# Fitting a nanobody to a strand and loop of a DUF2835 protein

This site on a DUF2835 domain-containing protein from Gammaproteobacteria posed a mixed chemical problem. One of its strands alternated hydrophobic and positively charged side chains, and a loop rich in asparagine lay nearby. A binder had to accommodate oily groups, charges and backbone hydrogen bonds within a small area.

Target sequence: MSENEYHFSLNLSAAEYMQYYQGSAQSVVVTTYQGLRVKFPASALRPYVSEGGVHGQFVLLTDANNKMRDLRRI

Starting nanobody (VHH): QVQLVESGGGSVQAGGSLRLSCAASGQTSRIEESGWFRQAPGKEREGVAALVIGRGKTYYADSVKGRFTVSLDNAKNTVYLQMNSLKPEDTALYYCAAEEYVIVDVYSPEDYEYWGQGTQVTVSA

Residues are numbered sequentially along each chain, not by an antibody convention. All structures and outcomes here came from computation, and none was measured in an experiment.

In the starting model, the binder's CDR3 paired backbone to backbone with target Arg37 and Lys39, then continued to the loop at Asn66. CDR2 met target Asn4, Leu36 and the same loop, while CDR1 lay near Arg37. Each trial edited the best design so far, called the parent, and was compared with it.

## Around the target's Leu36 and Arg37

Once the binder acquired Glu100 to Gln in CDR3, the complex was predicted to be more stable. The glutamate had only grazed target Arg37, whereas the glutamine hydrogen-bonded to it. Further along, binder Asp105 settled against target Pro41 and Met68, and binder Tyr107 bonded to the backbone of target Asn65. Opposite charges need suitable geometry to pair, and a neutral amide may simply have fitted better here. The edit was carried forward.

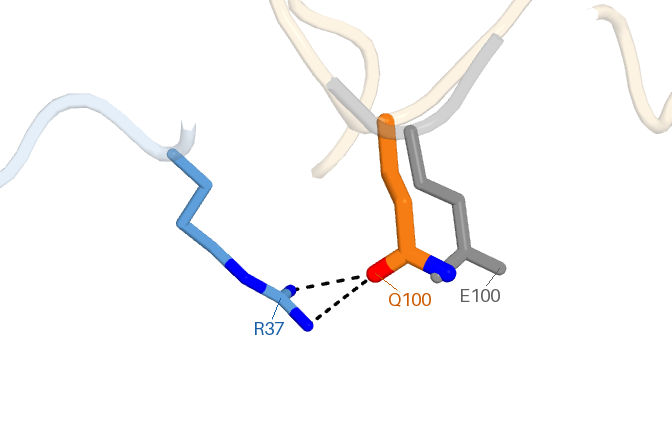
Glu100 to Gln beside target Arg37, with the old side chain in gray, the new one in orange and target residues in blue. Here and below, any dashes link polar atoms that lie close in one sampled model; the discussion ignores those that don't recur across predictions.

Arg55 to Leu in CDR2, with Val102 to Ile in CDR3, was expected to raise affinity. Binder Arg55 had bonded to target Asn4 and leaned on Tyr6 and Leu36; leucine kept only the Tyr6 contact, while binder Lys57 bonded to Asn4. Ile102 preserved the backbone pairing and reached target Leu36 as well as Val38. Binder Val104 shifted its backbone bond from target Lys39 to Met68 and left Leu60 and Thr62. Both new side chains plausibly suited the hydrophobic surface, though neither could be credited alone. Both were kept.

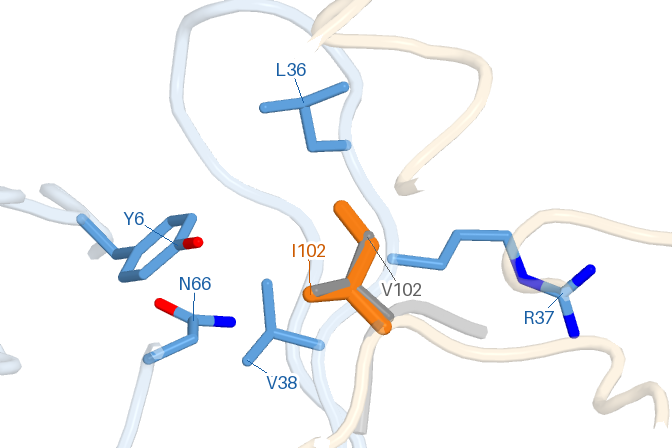
Val102 to Ile among target Tyr6, Leu36, Arg37, Val38 and Asn66.

Predicted affinity following Ser29 to Phe and Glu33 to Met, both in CDR1, turned out higher. Neither position touched the target consistently before or after, although binder Ile102 gained contact with target Tyr6. The contacts left the gain largely unexplained, and an indirect effect on loop shape was one possibility. The pair joined the parent.

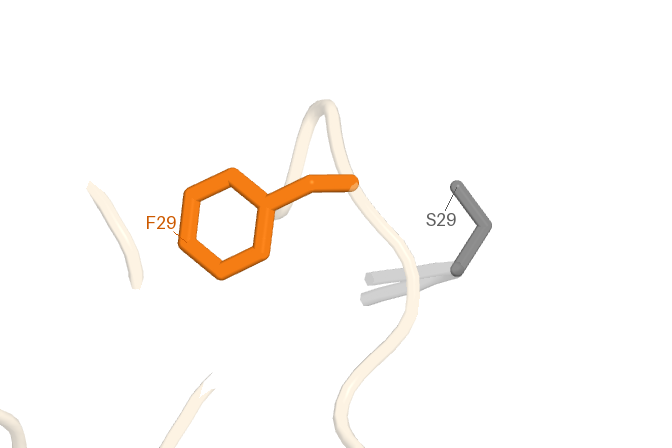
Ser29 to Phe, with the old binder laid onto the new pose and no target residue near enough to draw.

With Leu55 to Asn and Tyr101 to Lys, the complex was predicted to be far less stable. In the parent, binder Leu55 had rested against target Tyr6 and Leu36, and binder Tyr101 had lain across target Val29, Arg37 and Lys39. The variant could not be placed reliably on the target. Lost hydrophobic cover and a new positive charge near Arg37 and Lys39 were both plausible causes. The parent was retained.

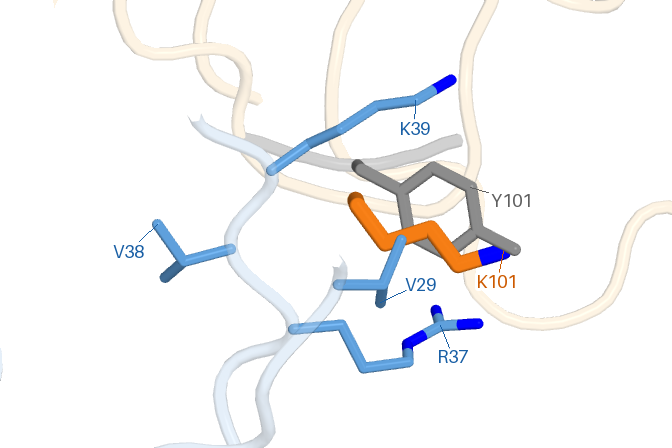
Tyr101 to Lys with target Val29, Arg37, Val38 and Lys39.

## Beside the target's Phe40 and Met68

Val104 to Asp in CDR3 was expected to lower affinity sharply. The valine had nestled against target Phe40 and Met68. Aspartate lost both contacts, and its backbone bonded to target Lys67 instead of Met68. A new bond from binder Arg30 to the backbone of target Gly35 did not make up the loss. A carboxylate is costly to pull out of water, which probably made it a poor match for this oily patch. The edit was dropped.

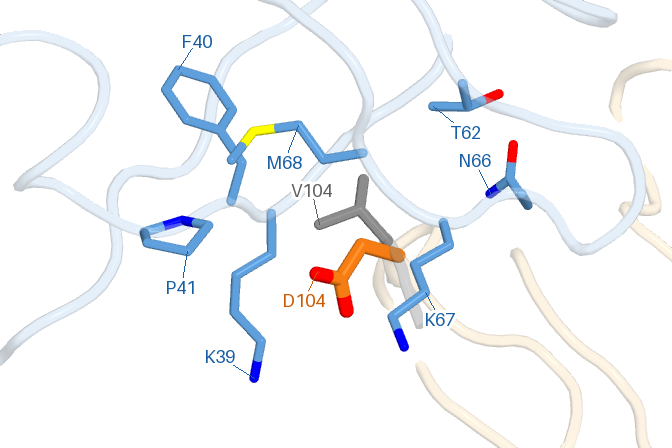
Val104 to Asp near target Phe40, Pro41, Lys67 and Met68.

Computed affinity following Arg30 to Lys and Val104 to Tyr came out much lower. Binder Arg30 had made a backbone hydrogen bond with target Arg37 despite their like charges, while lysine made no lasting contact. Tyr104 touched target Pro41 and Met68 but lost Phe40, and its backbone bond also moved to Lys67. The ring may have been too large for the valine's place, though the CDR1 edit could have contributed. Neither was kept.

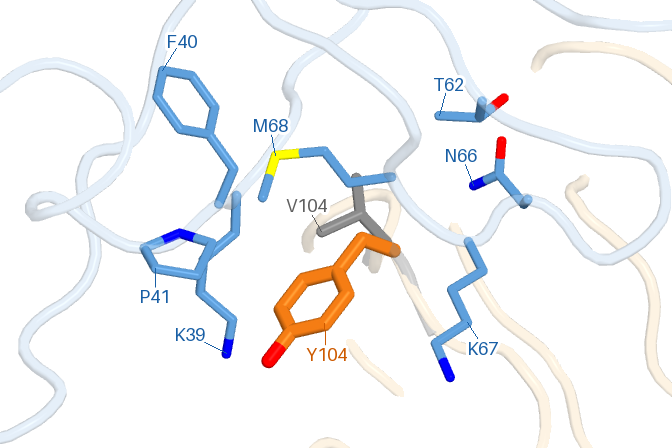
Val104 to Tyr near target Phe40, Pro41, Lys67 and Met68.

## Along the CDR3 strand

When the binder acquired Ile103 to Thr, the modelled complex became less stable. Both residues made the same backbone hydrogen bond to target Asn66, so the contacts offered no explanation. Threonine shares isoleucine's branched shape but is smaller and more polar, and a nonpolar side chain may have been preferable. Isoleucine stayed.

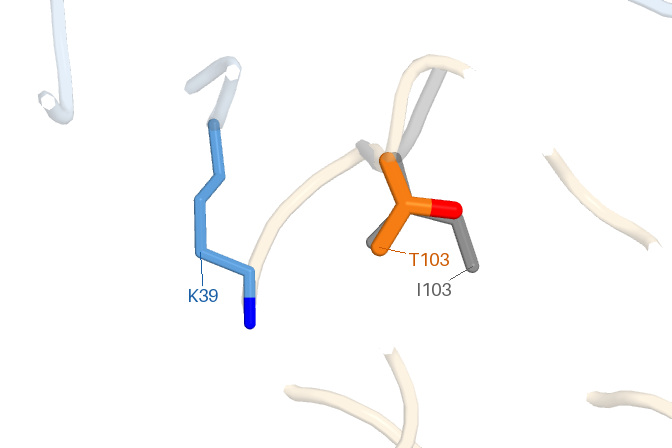
Ile103 to Thr beside target Lys39.

Glu99 to Tyr together with Ile103 to Tyr was expected to weaken binding greatly. Binder Glu99 had formed a salt bridge with target Lys39, and binder Ile103 had supplied the backbone bond to Asn66. No dependable arrangement of the complex emerged. Removing the charge pair or crowding the strand with rings could each have been responsible, and both edits were discarded.

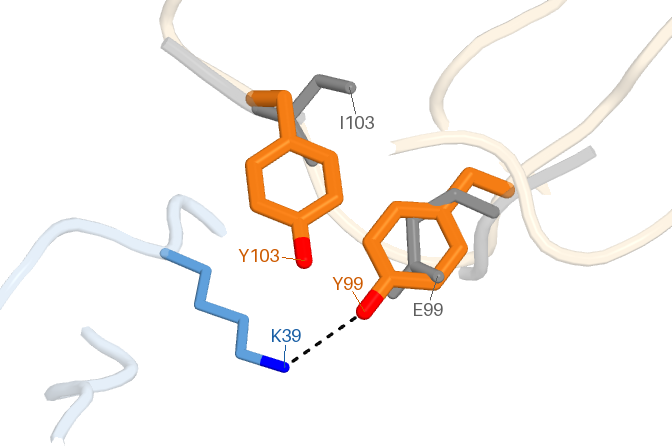
Ile103 to Tyr and Glu99 to Tyr with target Lys39.

Predicted affinity after Tyr101 to His and Ile102 to Leu was far lower. Binder Tyr101 had covered target Val29, Arg37 and Lys39, while Ile102 had fitted against Tyr6, Leu36 and Val38 on the strand's other face. The variant's position on the target was uncertain. Histidine offers a smaller, more polar ring, and leucine lacks the branch near the backbone that favors a strand, so either might have disturbed the pairing. The parent stood.

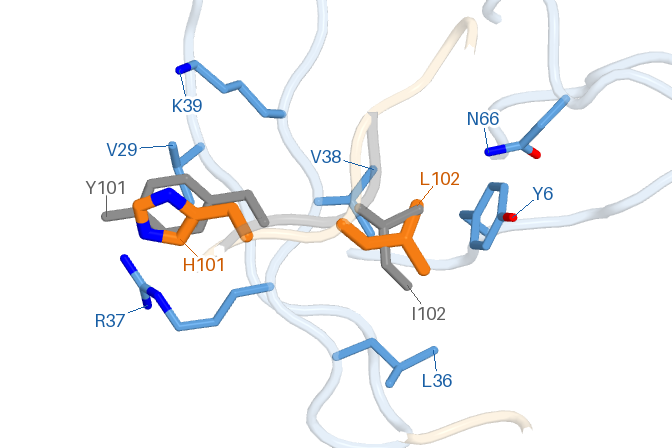
Ile102 to Leu and Tyr101 to His with target Tyr6, Val29, Leu36, Arg37, Val38 and Lys39.

Given Tyr101 to Asp and Val104 to Ala, the complex was computed to be much less stable. Asp101 still touched target Val29 and Arg37 and formed a salt bridge with the arginine, but it lost Lys39. Ala104 bonded through its backbone to target Lys39 and Lys67, giving up Phe40 and Met68. The binder's Gln100 also lost its bond to target Arg37, and its Ile102 left Tyr6. A new charge pair apparently could not repay so much lost contact. Neither edit went forward.

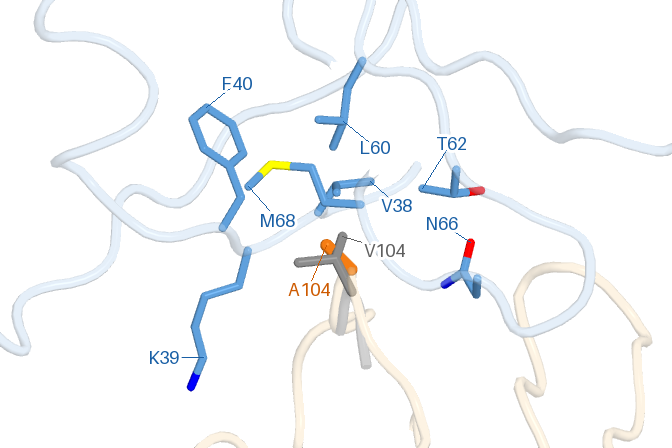
Val104 to Ala near target Lys39, Phe40, Leu60, Thr62 and Met68.

Ile102 to Val with Ile103 to Val was expected to lower affinity. Both positions kept their backbone bonds, but Val102 touched only target Val38, no longer reaching Tyr6 or Leu36. Binder Leu55 also parted from Tyr6. The shorter side chain at 102 probably left the hydrophobic surface less well covered, although this pair could not establish that. Both isoleucines were retained.

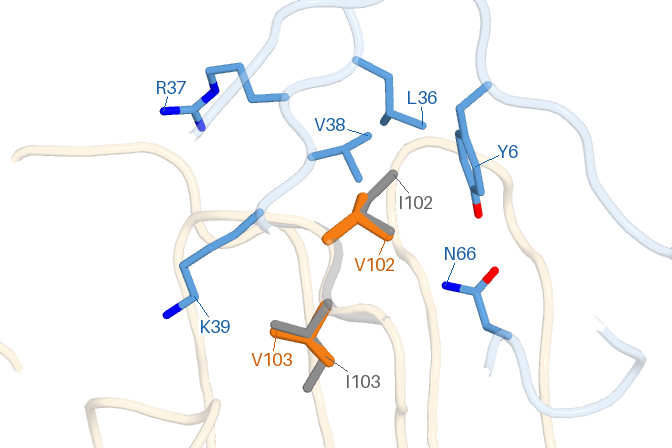
Ile102 to Val and Ile103 to Val with target Tyr6, Leu36, Val38, Lys39 and Asn66.

Modelled affinity following Arg30 to Asn and Ile103 to Val was essentially unchanged. Asn30 kept the backbone bond with target Arg37 and removed the like charge, while Val103 kept its bond to Asn66. Binder Leu55 again left target Tyr6. Unless the two edits offset each other, valine was tolerated at 103, which pointed to position 102 as the source of the previous loss. The parent stayed as it was.

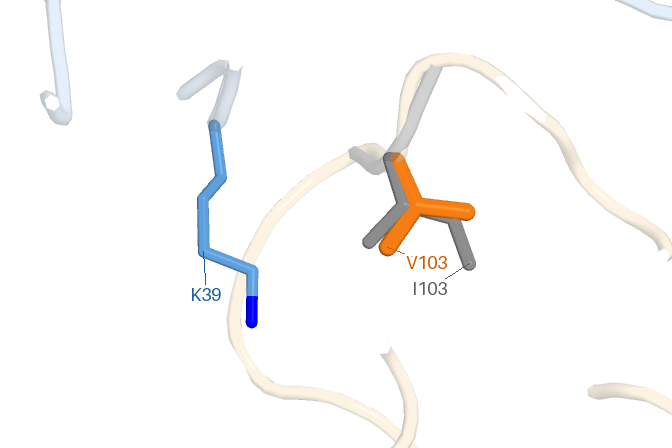
Ile103 to Val beside target Lys39.

With Glu99 to Phe and Tyr101 to Asn, the predicted complex was far less stable. These edits removed the binder's acidic partner for target Lys39 and the ring that had spanned Val29, Arg37 and Lys39. The model settled on no trustworthy placement. Both losses affected the same lysine, and their shares could not be separated. The pair was set aside.

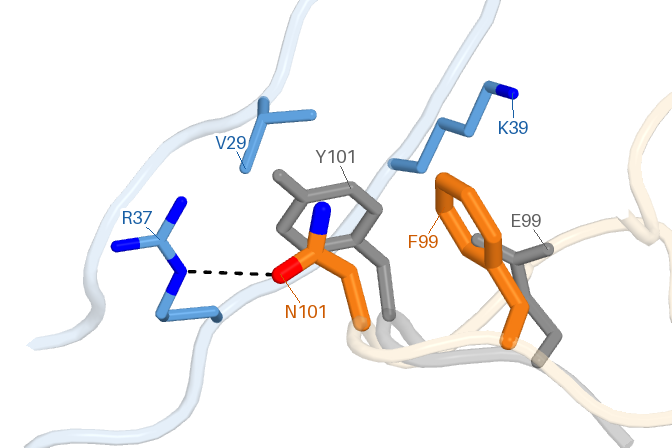
Tyr101 to Asn and Glu99 to Phe with target Val29, Arg37 and Lys39.

## Between the target's Tyr6 and Asn66

Ile102 to Tyr was expected to reduce affinity severely. The isoleucine had fitted against target Tyr6, Leu36 and Val38 while its backbone paired with Arg37 and Lys39. With tyrosine, the binder had no reliable bound position. This lone edit suggested that the space could not accept a large, rigid ring. It was not kept.

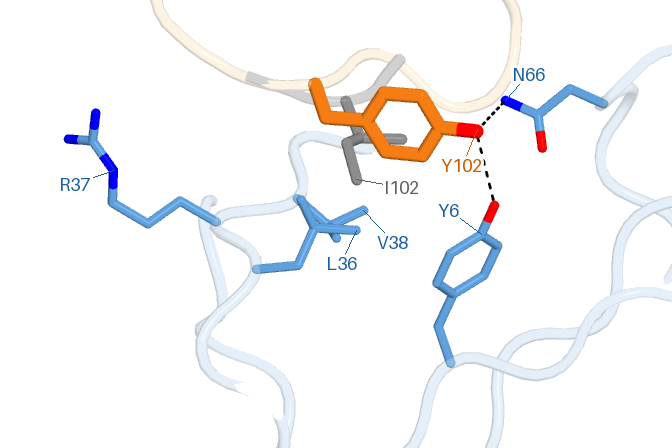
Ile102 to Tyr among target Tyr6, Leu36, Arg37, Val38 and Asn66.

Predicted affinity following Val52 to Met in CDR2 turned out higher. The valine had made no consistent contact, whereas methionine reached target Asn66. Its longer, flexible side chain probably filled spare room beside the loop, outweighing the loss of contact between binder Leu55 and target Tyr6. This design became the parent.

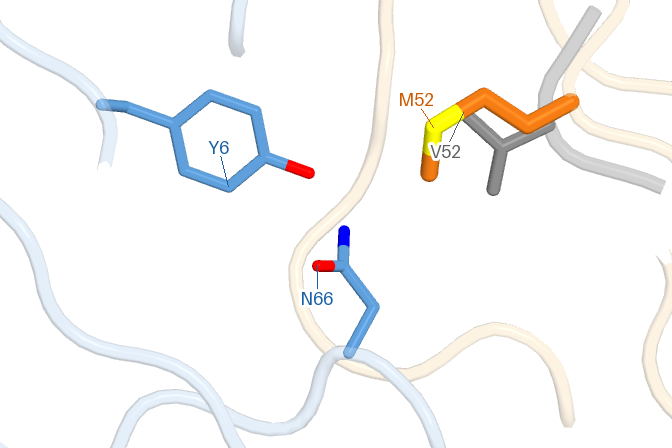
Val52 to Met near target Tyr6 and Asn66.

After the binder acquired Ile102 to Thr, the complex was predicted to be far less stable. Threonine kept the backbone pairing and still touched target Leu36 and Val38, but lost Tyr6. Binder Tyr59 also left target Ala64. Backbone bonds alone seemed insufficient when a shorter side chain brought a hydroxyl into hydrophobic surroundings. The edit was dropped.

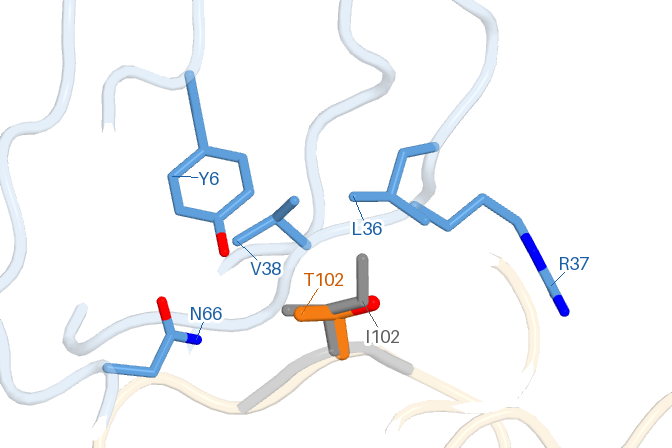
Ile102 to Thr among target Tyr6, Leu36, Arg37, Val38 and Asn66.

## The assembled interface

The best design carried Ser29 to Phe, Glu33 to Met, Val52 to Met, Arg55 to Leu, Glu100 to Gln and Val102 to Ile. It was predicted to bind far better than the starting nanobody, and its interface was modelled with confidence.

Final sequence: QVQLVESGGGSVQAGGSLRLSCAASGQTFRIEMSGWFRQAPGKEREGVAALMIGLGKTYYADSVKGRFTVSLDNAKNTVYLQMNSLKPEDTALYYCAAEQYIIVDVYSPEDYEYWGQGTQVTVSA

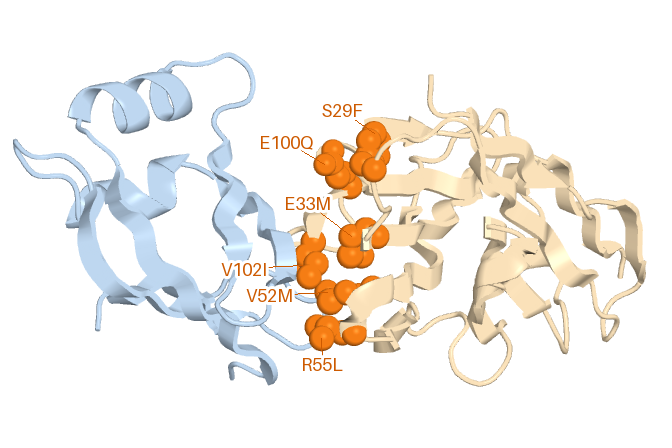
The whole final complex, with the target in pale blue, the binder in pale orange and side chains that differ from the start as orange spheres.

The predictions favored a CDR3 that paired with the backbone of target Arg37 and Lys39 and presented compact hydrophobic side chains. Isoleucine suited binder position 102, against target Tyr6, Leu36 and Val38, and valine suited 104, against Phe40 and Met68. Position 103 favored isoleucine and appeared to tolerate valine.

Facing the target's positive charges, the favored binder residues were Glu99 for the salt bridge with Lys39, Gln100 for the hydrogen bond to Arg37, and Tyr101 lying across both. The case for Glu99 and Tyr101 rested on paired edits, as did that for Leu55 beside target Leu36 and for Phe29 and Met33 away from the interface. Met52 gave a predicted gain by itself, reaching target Asn66.

The predictions argued against threonine at binder position 102 or 103, a bulky ring at 102 and an acidic side chain at 104. Less directly, they discouraged shrinking 102 or 104, enlarging 104, or giving up Glu99 or Tyr101.